# Recognizing a strand edge and a helix: a nanobody against schistosome LAMTOR5

An exposed β-strand offers backbone hydrogen bonds that many sequences can satisfy, so a binder must also fit the side chains around it. This was the problem posed by late endosomal/lysosomal adaptor and MAPK and MTOR activator 5 (LAMTOR5) from Schistosomatidae, where a strand and a helix presented nonpolar surface bordered by glutamates.

Target sequence: METKLLGNLSRVSSNPKVTAVQCIDSDGLCIASHGTVNDQTAGVLSSIYKHAAGIEESSESPVLIIEFESKSSILCEVYGVLTVVHKNQ

Starting nanobody: QVQLQESGGGLVQPGGSLRLSCAASGFTIIDYIMYWVRQAPEKGLEWVSTITARRGNLWYADSVKGRFTVSRDNAKNTLYLQMNSLKPEDAAQYYCAKLARLRRGTFRFYRGQGTQVTVSS

Computed backbone of the complex, before any changes:
Amino acid sequence: METKLLGNLSRVSSNPKVTAVQCIDSDGLCIASHGTVNDQTAGVLSSIYKHAAGIEESSESPVLIIEFESKSSILCEVYGVLTVVHKNQ
Amino acid sequence: QVQLQESGGGLVQPGGSLRLSCAASGFTIIDYIMYWVRQAPEKGLEWVSTITARRGNLWYADSVKGRFTVSRDNAKNTLYLQMNSLKPEDAAQYYCAKLARLRRGTFRFYRGQGTQVTVSS
């Protein structure tokens, strides 16, 4: 799990628009990252994602896109871990 | 240009009330799921309340149920959060946010700059 997760993080981070990638557990803790991340935001991102997932009527994990003007974050839960990709537009 | 402008924050005593406003421009607020979220220095961002598109079904975090009420004024294109019986743990930067379903299973979240609520003892 962890080795496969770190490999996926490295592959995603090779995209030049990606500034950081982080993985967040169910308690809101950042358990893996690549690039510069603000550890204090892990709980924030987890809370927003859990709310969106609670509204989604299907059993599938949703994708959440957080957008601020020139930056975005893409969130998806994979294997019980929330993966967050931070990127420039 | 989508913009969300929160206002109405301030200093209040425990047990007091505040009403937050979120003026929206660049989109019609009734067409979107709208949220209130908050962030305190020692906590992550916390969901507070949701009002659904069109019908306006209301949802609240357990921590605020019975004390906070979300509403909107479609003529003014403005979202509100009425906060009663405020507690020190409610002190936070409050943000309104637009959640748009792009397609089944995909959401987009956009938030404003926020307004500060301080509860002094």
């Amino acid at each position: 799990m962890e080795t496969k997760l770190l490999g996926n993080l490295s592959r995603v981070s090779s995209n030049p628009k990606v500034t950081a990638v982080q993985c967040i557990d169910s308690d809101g803790l950042c358990i893996a990252s690549h690039g510069t991340v603000n550890d204090q935001t892990a709980g924030v991102l987890s809370s927003i994602y859990k709310h969106a997932a609670g509204i989604e009527e299907s059993s599938e994990s949703p994708v959440l896109i957080i957008e601020f003007e020139s930056k975005s974050s893409i969130l998806c839960e994979v294997y019980g871990v929330l993966t967050v990709v931070h990127k420039n537009q | 240009q989508v913009q969300l402008q929160e206002s109405g924050g301030g200093l209040v005593q425990p047990g007091g009330s505040l009403r937050l406003s979120c003026a929206a421009s660049g989109f019609t607020i009734i067409d979107y799921i709208m949220y209130w979220v908050r962030q305190a220095p020692e906590k992550g961002l916390e969901w507070v309340s949701t009002i659904t598109a069109r019908r306006g079904n209301l949802w609240y975090a357990d921590s605020v149920k019975g004390r906070f009420t979300v509403s909107r004024d479609n003529a003014k294109n403005t979202l509100y959060l009425q906060m009663n019986s405020l507690k020190p743990e409610d002190a936070a930067q409050y943000y309104c946010a637009k959640l748009a379903r792009l397609r089944r299973g995909t959401f987009r979240f956009y938030r404003g700059q926020g307004t500060q609520v301080t509860v002094s003892s």

All structures and effects on binding described here were computed rather than measured. Residues are numbered sequentially along each chain, without an antibody numbering scheme.

Initially, the nanobody's CDR3 loop paired with the target strand through backbone hydrogen bonds: Gly105 with target Val63, Phe107 with target Val63 and Ile65, and Phe109 with target Ile65 and Glu67. Binder Arg101 and Arg108 formed salt bridges with target Glu56 and Glu67, respectively. Each candidate was made from, and compared with, the best design so far, called the working design.

## Candidate 1

Changing Tyr35 to Ser and Phe107 to Gln was predicted to weaken binding. Binder Tyr35 had touched and hydrogen-bonded to target His51, while Phe107 had rested against target Glu56 and Pro62. Smaller polar residues probably covered these surfaces poorly, although no reliable pose emerged to show it.

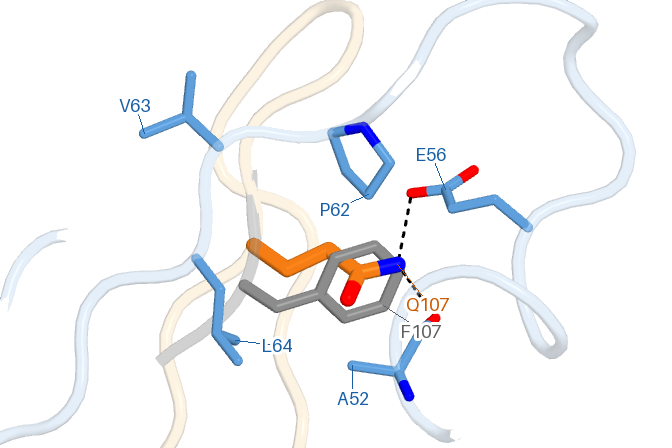
Phe107 to Gln, with the old side chain in gray, the new in orange, and target residues including Glu56 and Pro62 in blue. These views use one predicted model apiece and draw its polar contacts as dashes; the text goes by what most predictions agree on, which may be fewer bonds.

## Candidate 2

Together, Arg104 to Pro, Gly105 to Tyr and Phe109 to Leu weakened predicted binding. The nanobody could not be placed with confidence. Proline may have constrained the loop, or leucine may have replaced the ring poorly against target Ile48 and Ile66, but the effects were not separable.

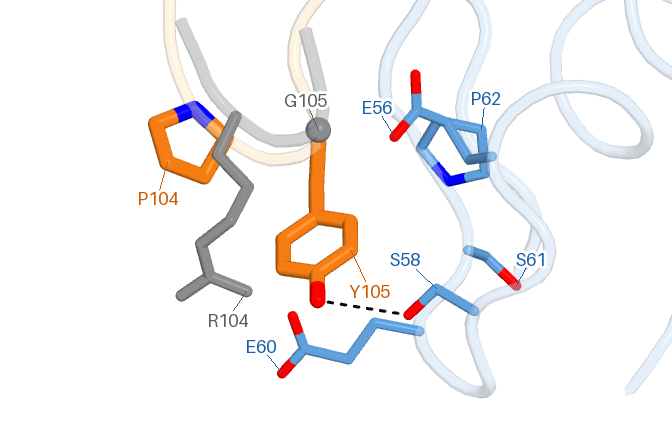
Gly105 to Tyr and Arg104 to Pro near target Glu56, Ser58 and Pro62.

## Candidate 3

The pair Phe107 to Ile and Arg108 to Gly was predicted to strengthen binding, and both edits entered the working design. Ile107 kept the backbone pairing and the contact with target Pro62, while exchanging target Glu56 for Ala52, Ile55 and Leu64. Gly108 gave up the salt bridge to target Glu67. Better nonpolar packing plausibly outweighed that loss, though neither edit was tested alone.

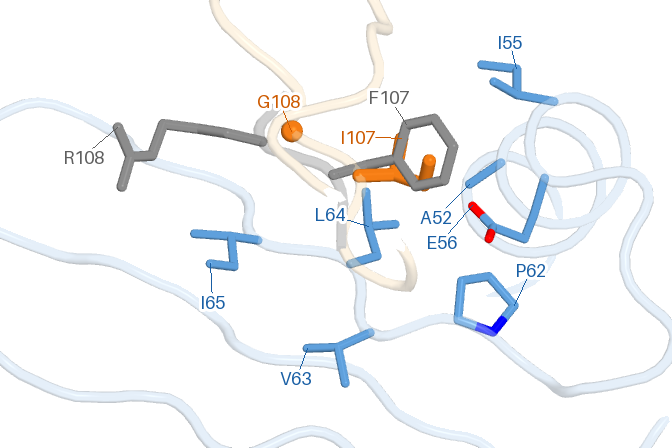
Phe107 to Ile and Arg108 to Gly beside target Ala52, Ile55, Leu64 and Ile65.

## Candidate 4

With Tyr35 to Thr and Ile107 to Tyr, predicted binding weakened greatly. No dependable pose remained. Threonine may have been too short to reach target His51, and tyrosine may have been too bulky for the site of binder Ile107 with the loop in this alignment.

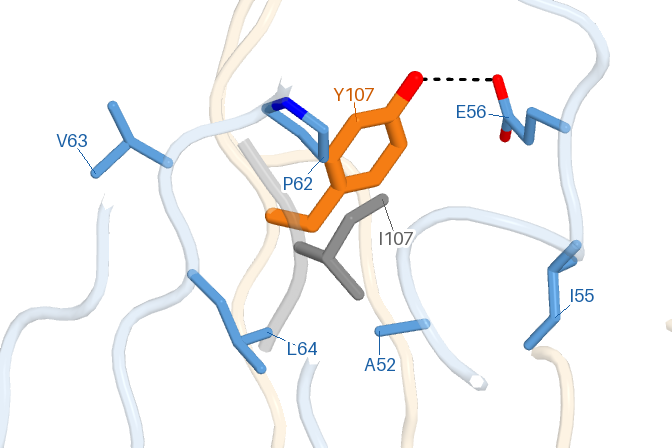
Ile107 to Tyr among target Ala52, Ile55, Pro62 and Leu64.

## Candidate 5

Tyr35 to Leu, combined with Tyr110 to Asn, was predicted to weaken binding. Leucine could not reproduce the hydrogen bond to target His51, whereas binder Tyr110 had only grazed target Glu67. That made position 35 the likelier cause, but the new complex was too uncertain to interpret.

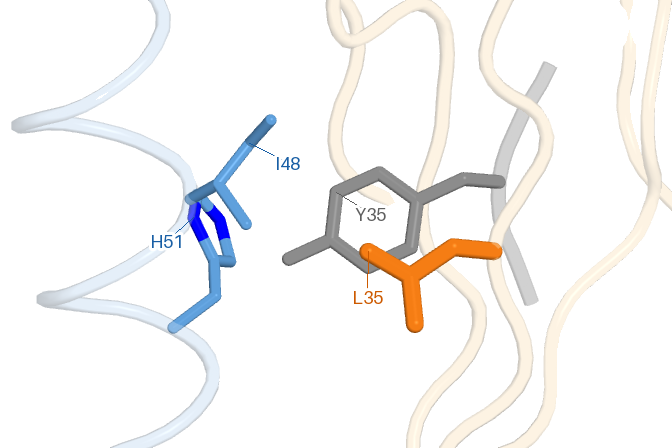
Tyr35 to Leu beside target Ile48 and His51.

## Candidate 6

Three edits, Ile30 to Thr, Ile107 to Tyr and Gly108 to Arg, sharply weakened modelled binding. There was no trustworthy pose. Binder Ile30 had made no steady contact, so suspicion fell on the loss of Ile107 packing, for which the restored arginine apparently did not compensate.

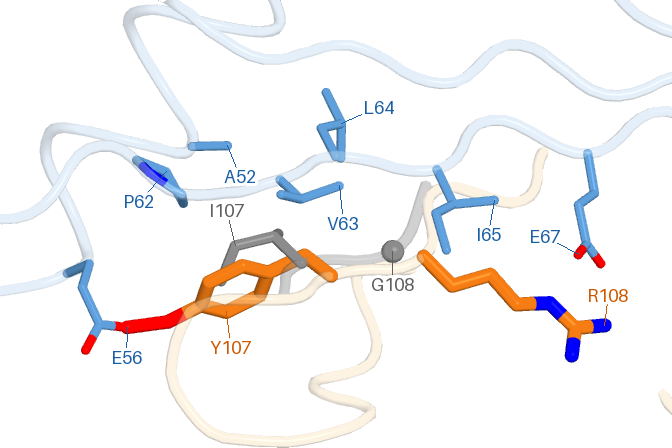
Ile107 to Tyr and Gly108 to Arg near target Ala52, Leu64 and Glu67.

## Candidate 7

Arg101 to Pro, Gly105 to Tyr, Ile107 to Tyr and Gly108 to Arg were together predicted to strengthen binding, and all were carried forward.

The strand pairing slid into a new register, meaning that different residues now faced each other. Binder Tyr105 paired with target Ile65 instead of Val63 and lay against target Glu56, Pro62 and Leu64, taking over part of the former role of Ile107. Binder Tyr107 advanced to pair with target Ile65 and Glu67, touching Ala52 and Ile66 and hydrogen-bonding to Glu56. Arg108 regained its salt bridge to target Glu67, while Pro101 lost the one to target Glu56. Elsewhere, binder Trp47 and Thr50 met the target helix.

Candidate 6 had shared the edits at 107 and 108, which suggested that their value depended on the rest of the loop, plausibly on Tyr105 supporting this register.

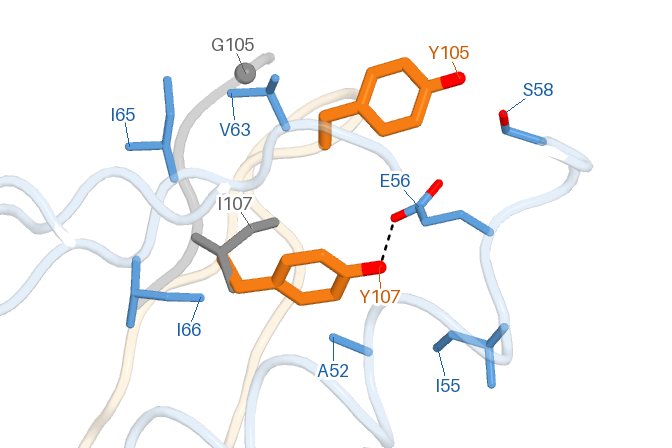
Ile107 to Tyr and Gly105 to Tyr near target Glu56, Ile65 and Ile66, with the old binder overlaid on the new pose.

## Candidate 8

Changing Tyr35 to Phe and Arg108 to Ile was predicted to weaken binding severely. In a shifted pose, binder residue 35, now without its hydroxyl, no longer touched target Ile48. Ile108 leaned on target Ile65 but could not pair with the charge of Glu67. Added hydrophobicity seemed a poor exchange for these polar groups.

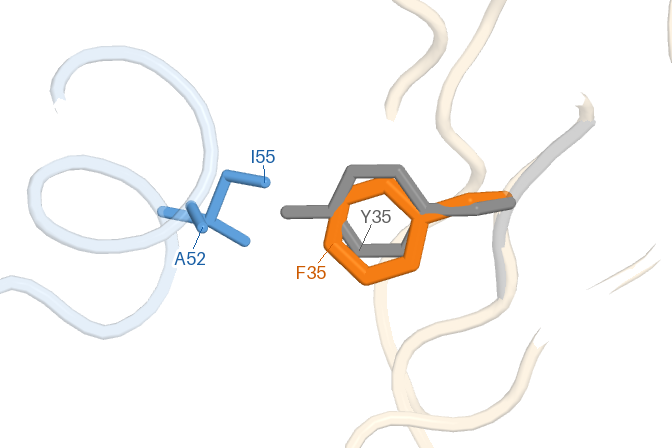
Tyr35 to Phe with target Ala52 and Ile55, the old binder overlaid on the new pose.

## Candidate 9

After Trp59 to Gln, Tyr105 to Ile and Tyr107 to Val, predicted binding weakened. Gln59 scarcely reached target His51, which the tryptophan had covered. The loop also slipped back to its earlier register, with Ile105 pairing with target Val63, suggesting that these branched side chains could not hold the arrangement the tyrosines had adopted.

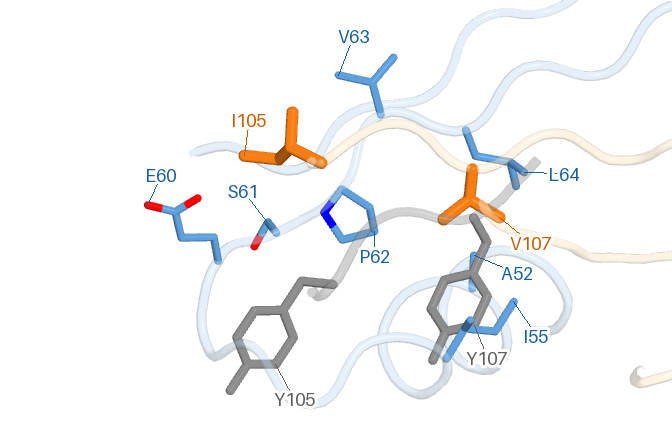
Tyr107 to Val and Tyr105 to Ile near target Ala52, Glu60 and Leu64, with the old binder overlaid on the new pose.

## Candidate 10

Ile33 to Leu, Ala53 to Ser and Trp59 to Tyr were predicted to weaken binding greatly. Leu33 lost most of the contact with target Ile55, but Tyr59 still met target His51, and binder residue 53 had no steady contact before or after. These modest differences did not explain so large a loss.

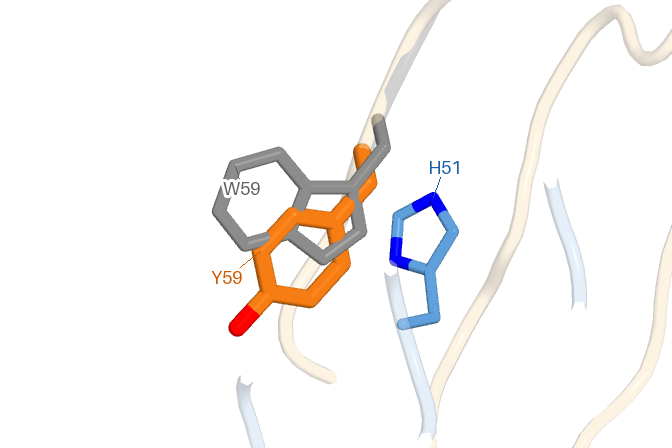
Trp59 to Tyr beside target His51.

## Candidate 11

The combination of Trp59 to Tyr, Tyr105 to Gly and Phe109 to Leu weakened computed binding drastically. No credible pose was found. Glycine removed the ring that had covered target Pro62 and Leu64, and leucine replaced the one against target Ile48 and Phe68, probably loosening both ends of the paired segment.

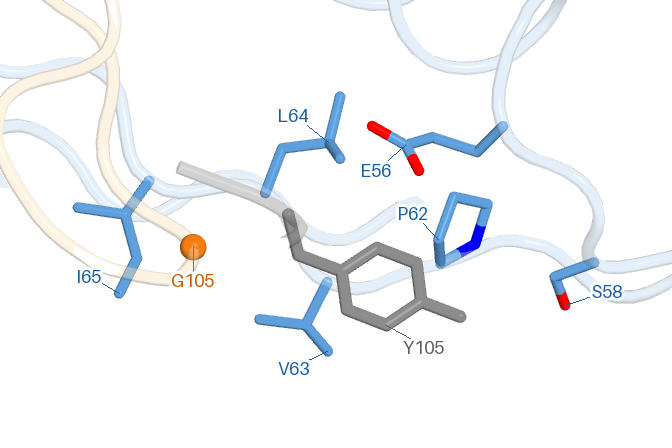
Tyr105 to Gly near target Glu56, Pro62 and Leu64, with the variant overlaid on the earlier pose.

## Candidate 12

Ile30 to Gly, Asn57 to Ile, Trp59 to Tyr and Tyr105 to Gly were predicted to weaken binding. Binder residues 30 and 57 made no steady contact, and Tyr59 stayed against target His51. Gly105, however, returned to pairing with target Val63, and binder Tyr107 left target Ala52. This was consistent with the ring at 105 helping to set the register.

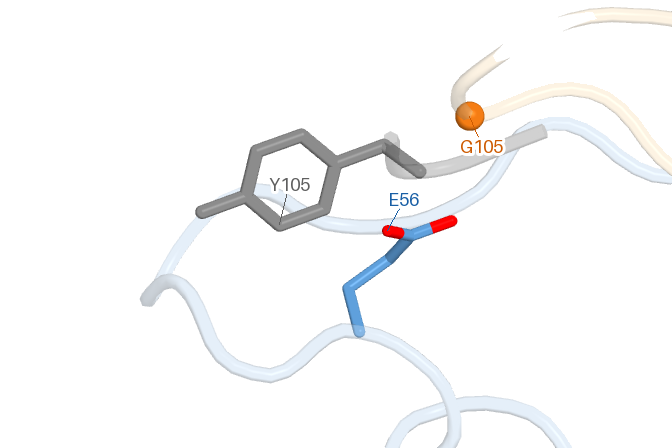
Tyr105 to Gly beside target Glu56, with the old binder overlaid on the new pose.

## Candidate 13

Moving a hydroxyl, through Tyr107 to Phe and Phe109 to Tyr, weakened predicted binding. The backbone pairing survived, and Tyr109 still touched target Ile48 and Phe68. Phe107 lacked the hydrogen bond to target Glu56, a likely cause, although a polar group at 109 may also have carried a cost.

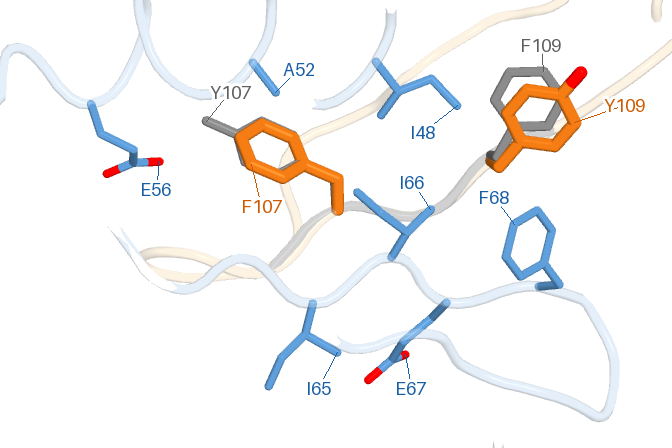
Tyr107 to Phe and Phe109 to Tyr among target Ile48, Glu56, Ile66 and Phe68.

## Candidate 14

With Tyr35 to Gly, Tyr107 to Leu and Phe109 to Leu, binding was predicted to weaken. Gly35 lost touch with target Ile48, and both leucines fell back into the starting register. Leu107 could not hydrogen-bond to target Glu56, and Leu109 met target Ile66 instead of Ile48 and Phe68. Nonpolar character alone appeared insufficient to replace the rings.

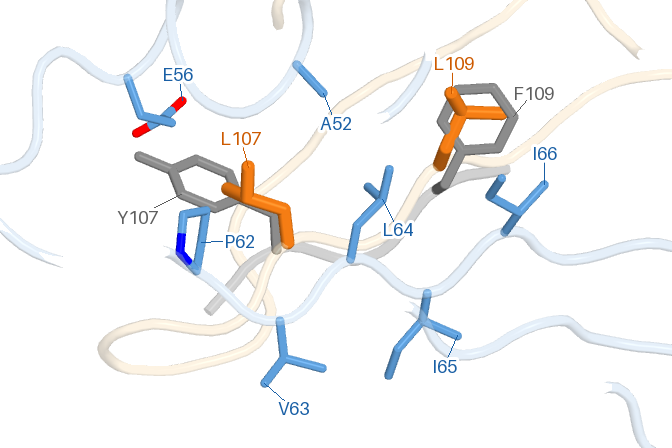
Tyr107 to Leu and Phe109 to Leu near target Glu56, Pro62 and Ile66, with the old binder overlaid on the new pose.

## Candidate 15

Trp59 to Val, Leu102 to Phe and Phe109 to Lys greatly weakened predicted binding. The pose became unreliable. Valine probably fell short of target His51, and lysine brought a charge to a position that had faced nonpolar target Ile48 and Phe68. The effect of binder Phe102 remained unclear.

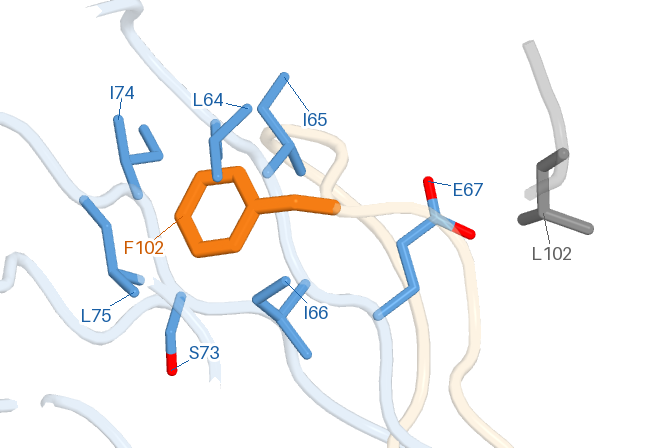
Leu102 to Phe near target Ile65, Glu67 and Leu75, with the variant overlaid on the earlier pose.

## Candidate 16

Asn57 to Tyr, Ala100 to Ser and Pro101 to Arg were predicted to strengthen binding greatly, and all three joined the working design. Arg101 restored the salt bridge to target Glu56, now alongside both loop tyrosines, while binder Leu102 eased away from target Glu67. The charge pair was the most evident explanation, since binder Tyr57 and Ser100 made no steady contact, but indirect effects from them or from removing proline could not be excluded.

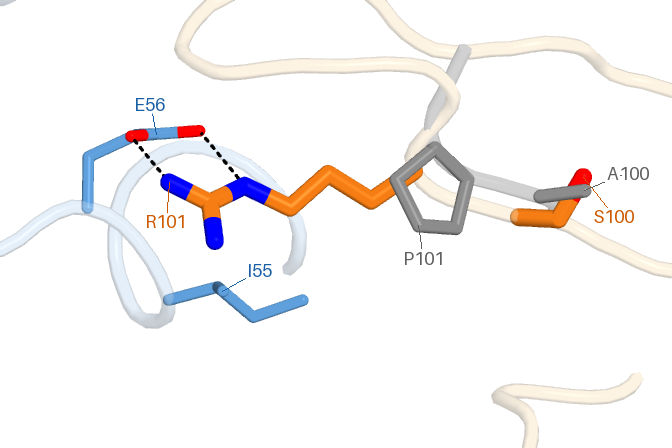
Pro101 to Arg and Ala100 to Ser near target Ile55 and Glu56.

## Candidate 17

Arg101 to His, Leu102 to His, Thr106 to Ile and Tyr107 to Val sharply weakened predicted binding. No convincing complex was obtained. The mostly neutral His101 and nonpolar Val107 would be expected to forfeit the salt bridge and hydrogen bond to target Glu56, though the other edits may have contributed.

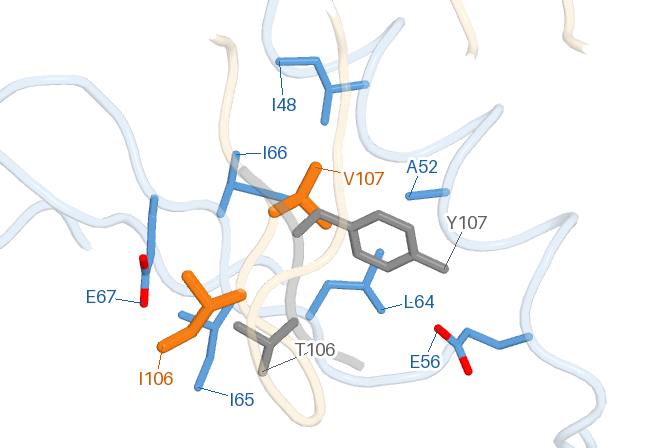
Tyr107 to Val and Thr106 to Ile near target Ala52, Glu56 and Ile65, with the variant overlaid on the earlier pose.

## What the target favored

Candidate 16 was the best overall, with a confidently modelled interface and far stronger predicted binding than the start. Its net edits were Asn57 to Tyr, Ala100 to Ser, Gly105 to Tyr and Phe107 to Tyr.

Final nanobody: QVQLQESGGGLVQPGGSLRLSCAASGFTIIDYIMYWVRQAPEKGLEWVSTITARRGYLWYADSVKGRFTVSRDNAKNTLYLQMNSLKPEDAAQYYCAKLSRLRRYTYRFYRGQGTQVTVSS

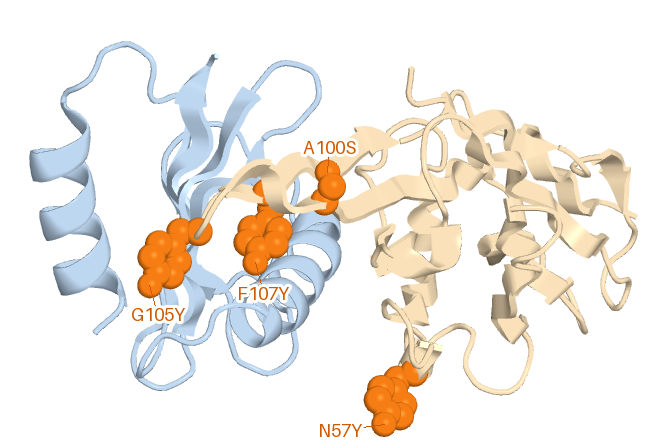
The final complex, with the target in pale blue, the binder in pale orange, and side chains differing from the start as orange spheres.

The predictions favored a CDR3 backbone paired with target Ile65 and Glu67 and supported by aromatic side chains at alternate positions. Binder Tyr105 covered target Pro62 and Leu64, and binder Phe109 covered target Ile48 and Phe68. Between them, Tyr107 combined packing against target Ala52, Ile55 and Ile66 with a hydrogen bond to Glu56. Arginines at binder positions 101 and 108 complemented target Glu56 and Glu67. Along the helix, binder Tyr35 offered a ring and hydrogen bonds to target Ser47 and Ile48, and Trp59 a broad face to target Lys50 and His51.

Because edits always came in groups, these preferences remained inferences. The predictions disfavored designs that shrank those aromatic residues, removed the hydroxyl at 35 or 107, put a charge at 109, or placed tyrosine at 107 without its partner at 105.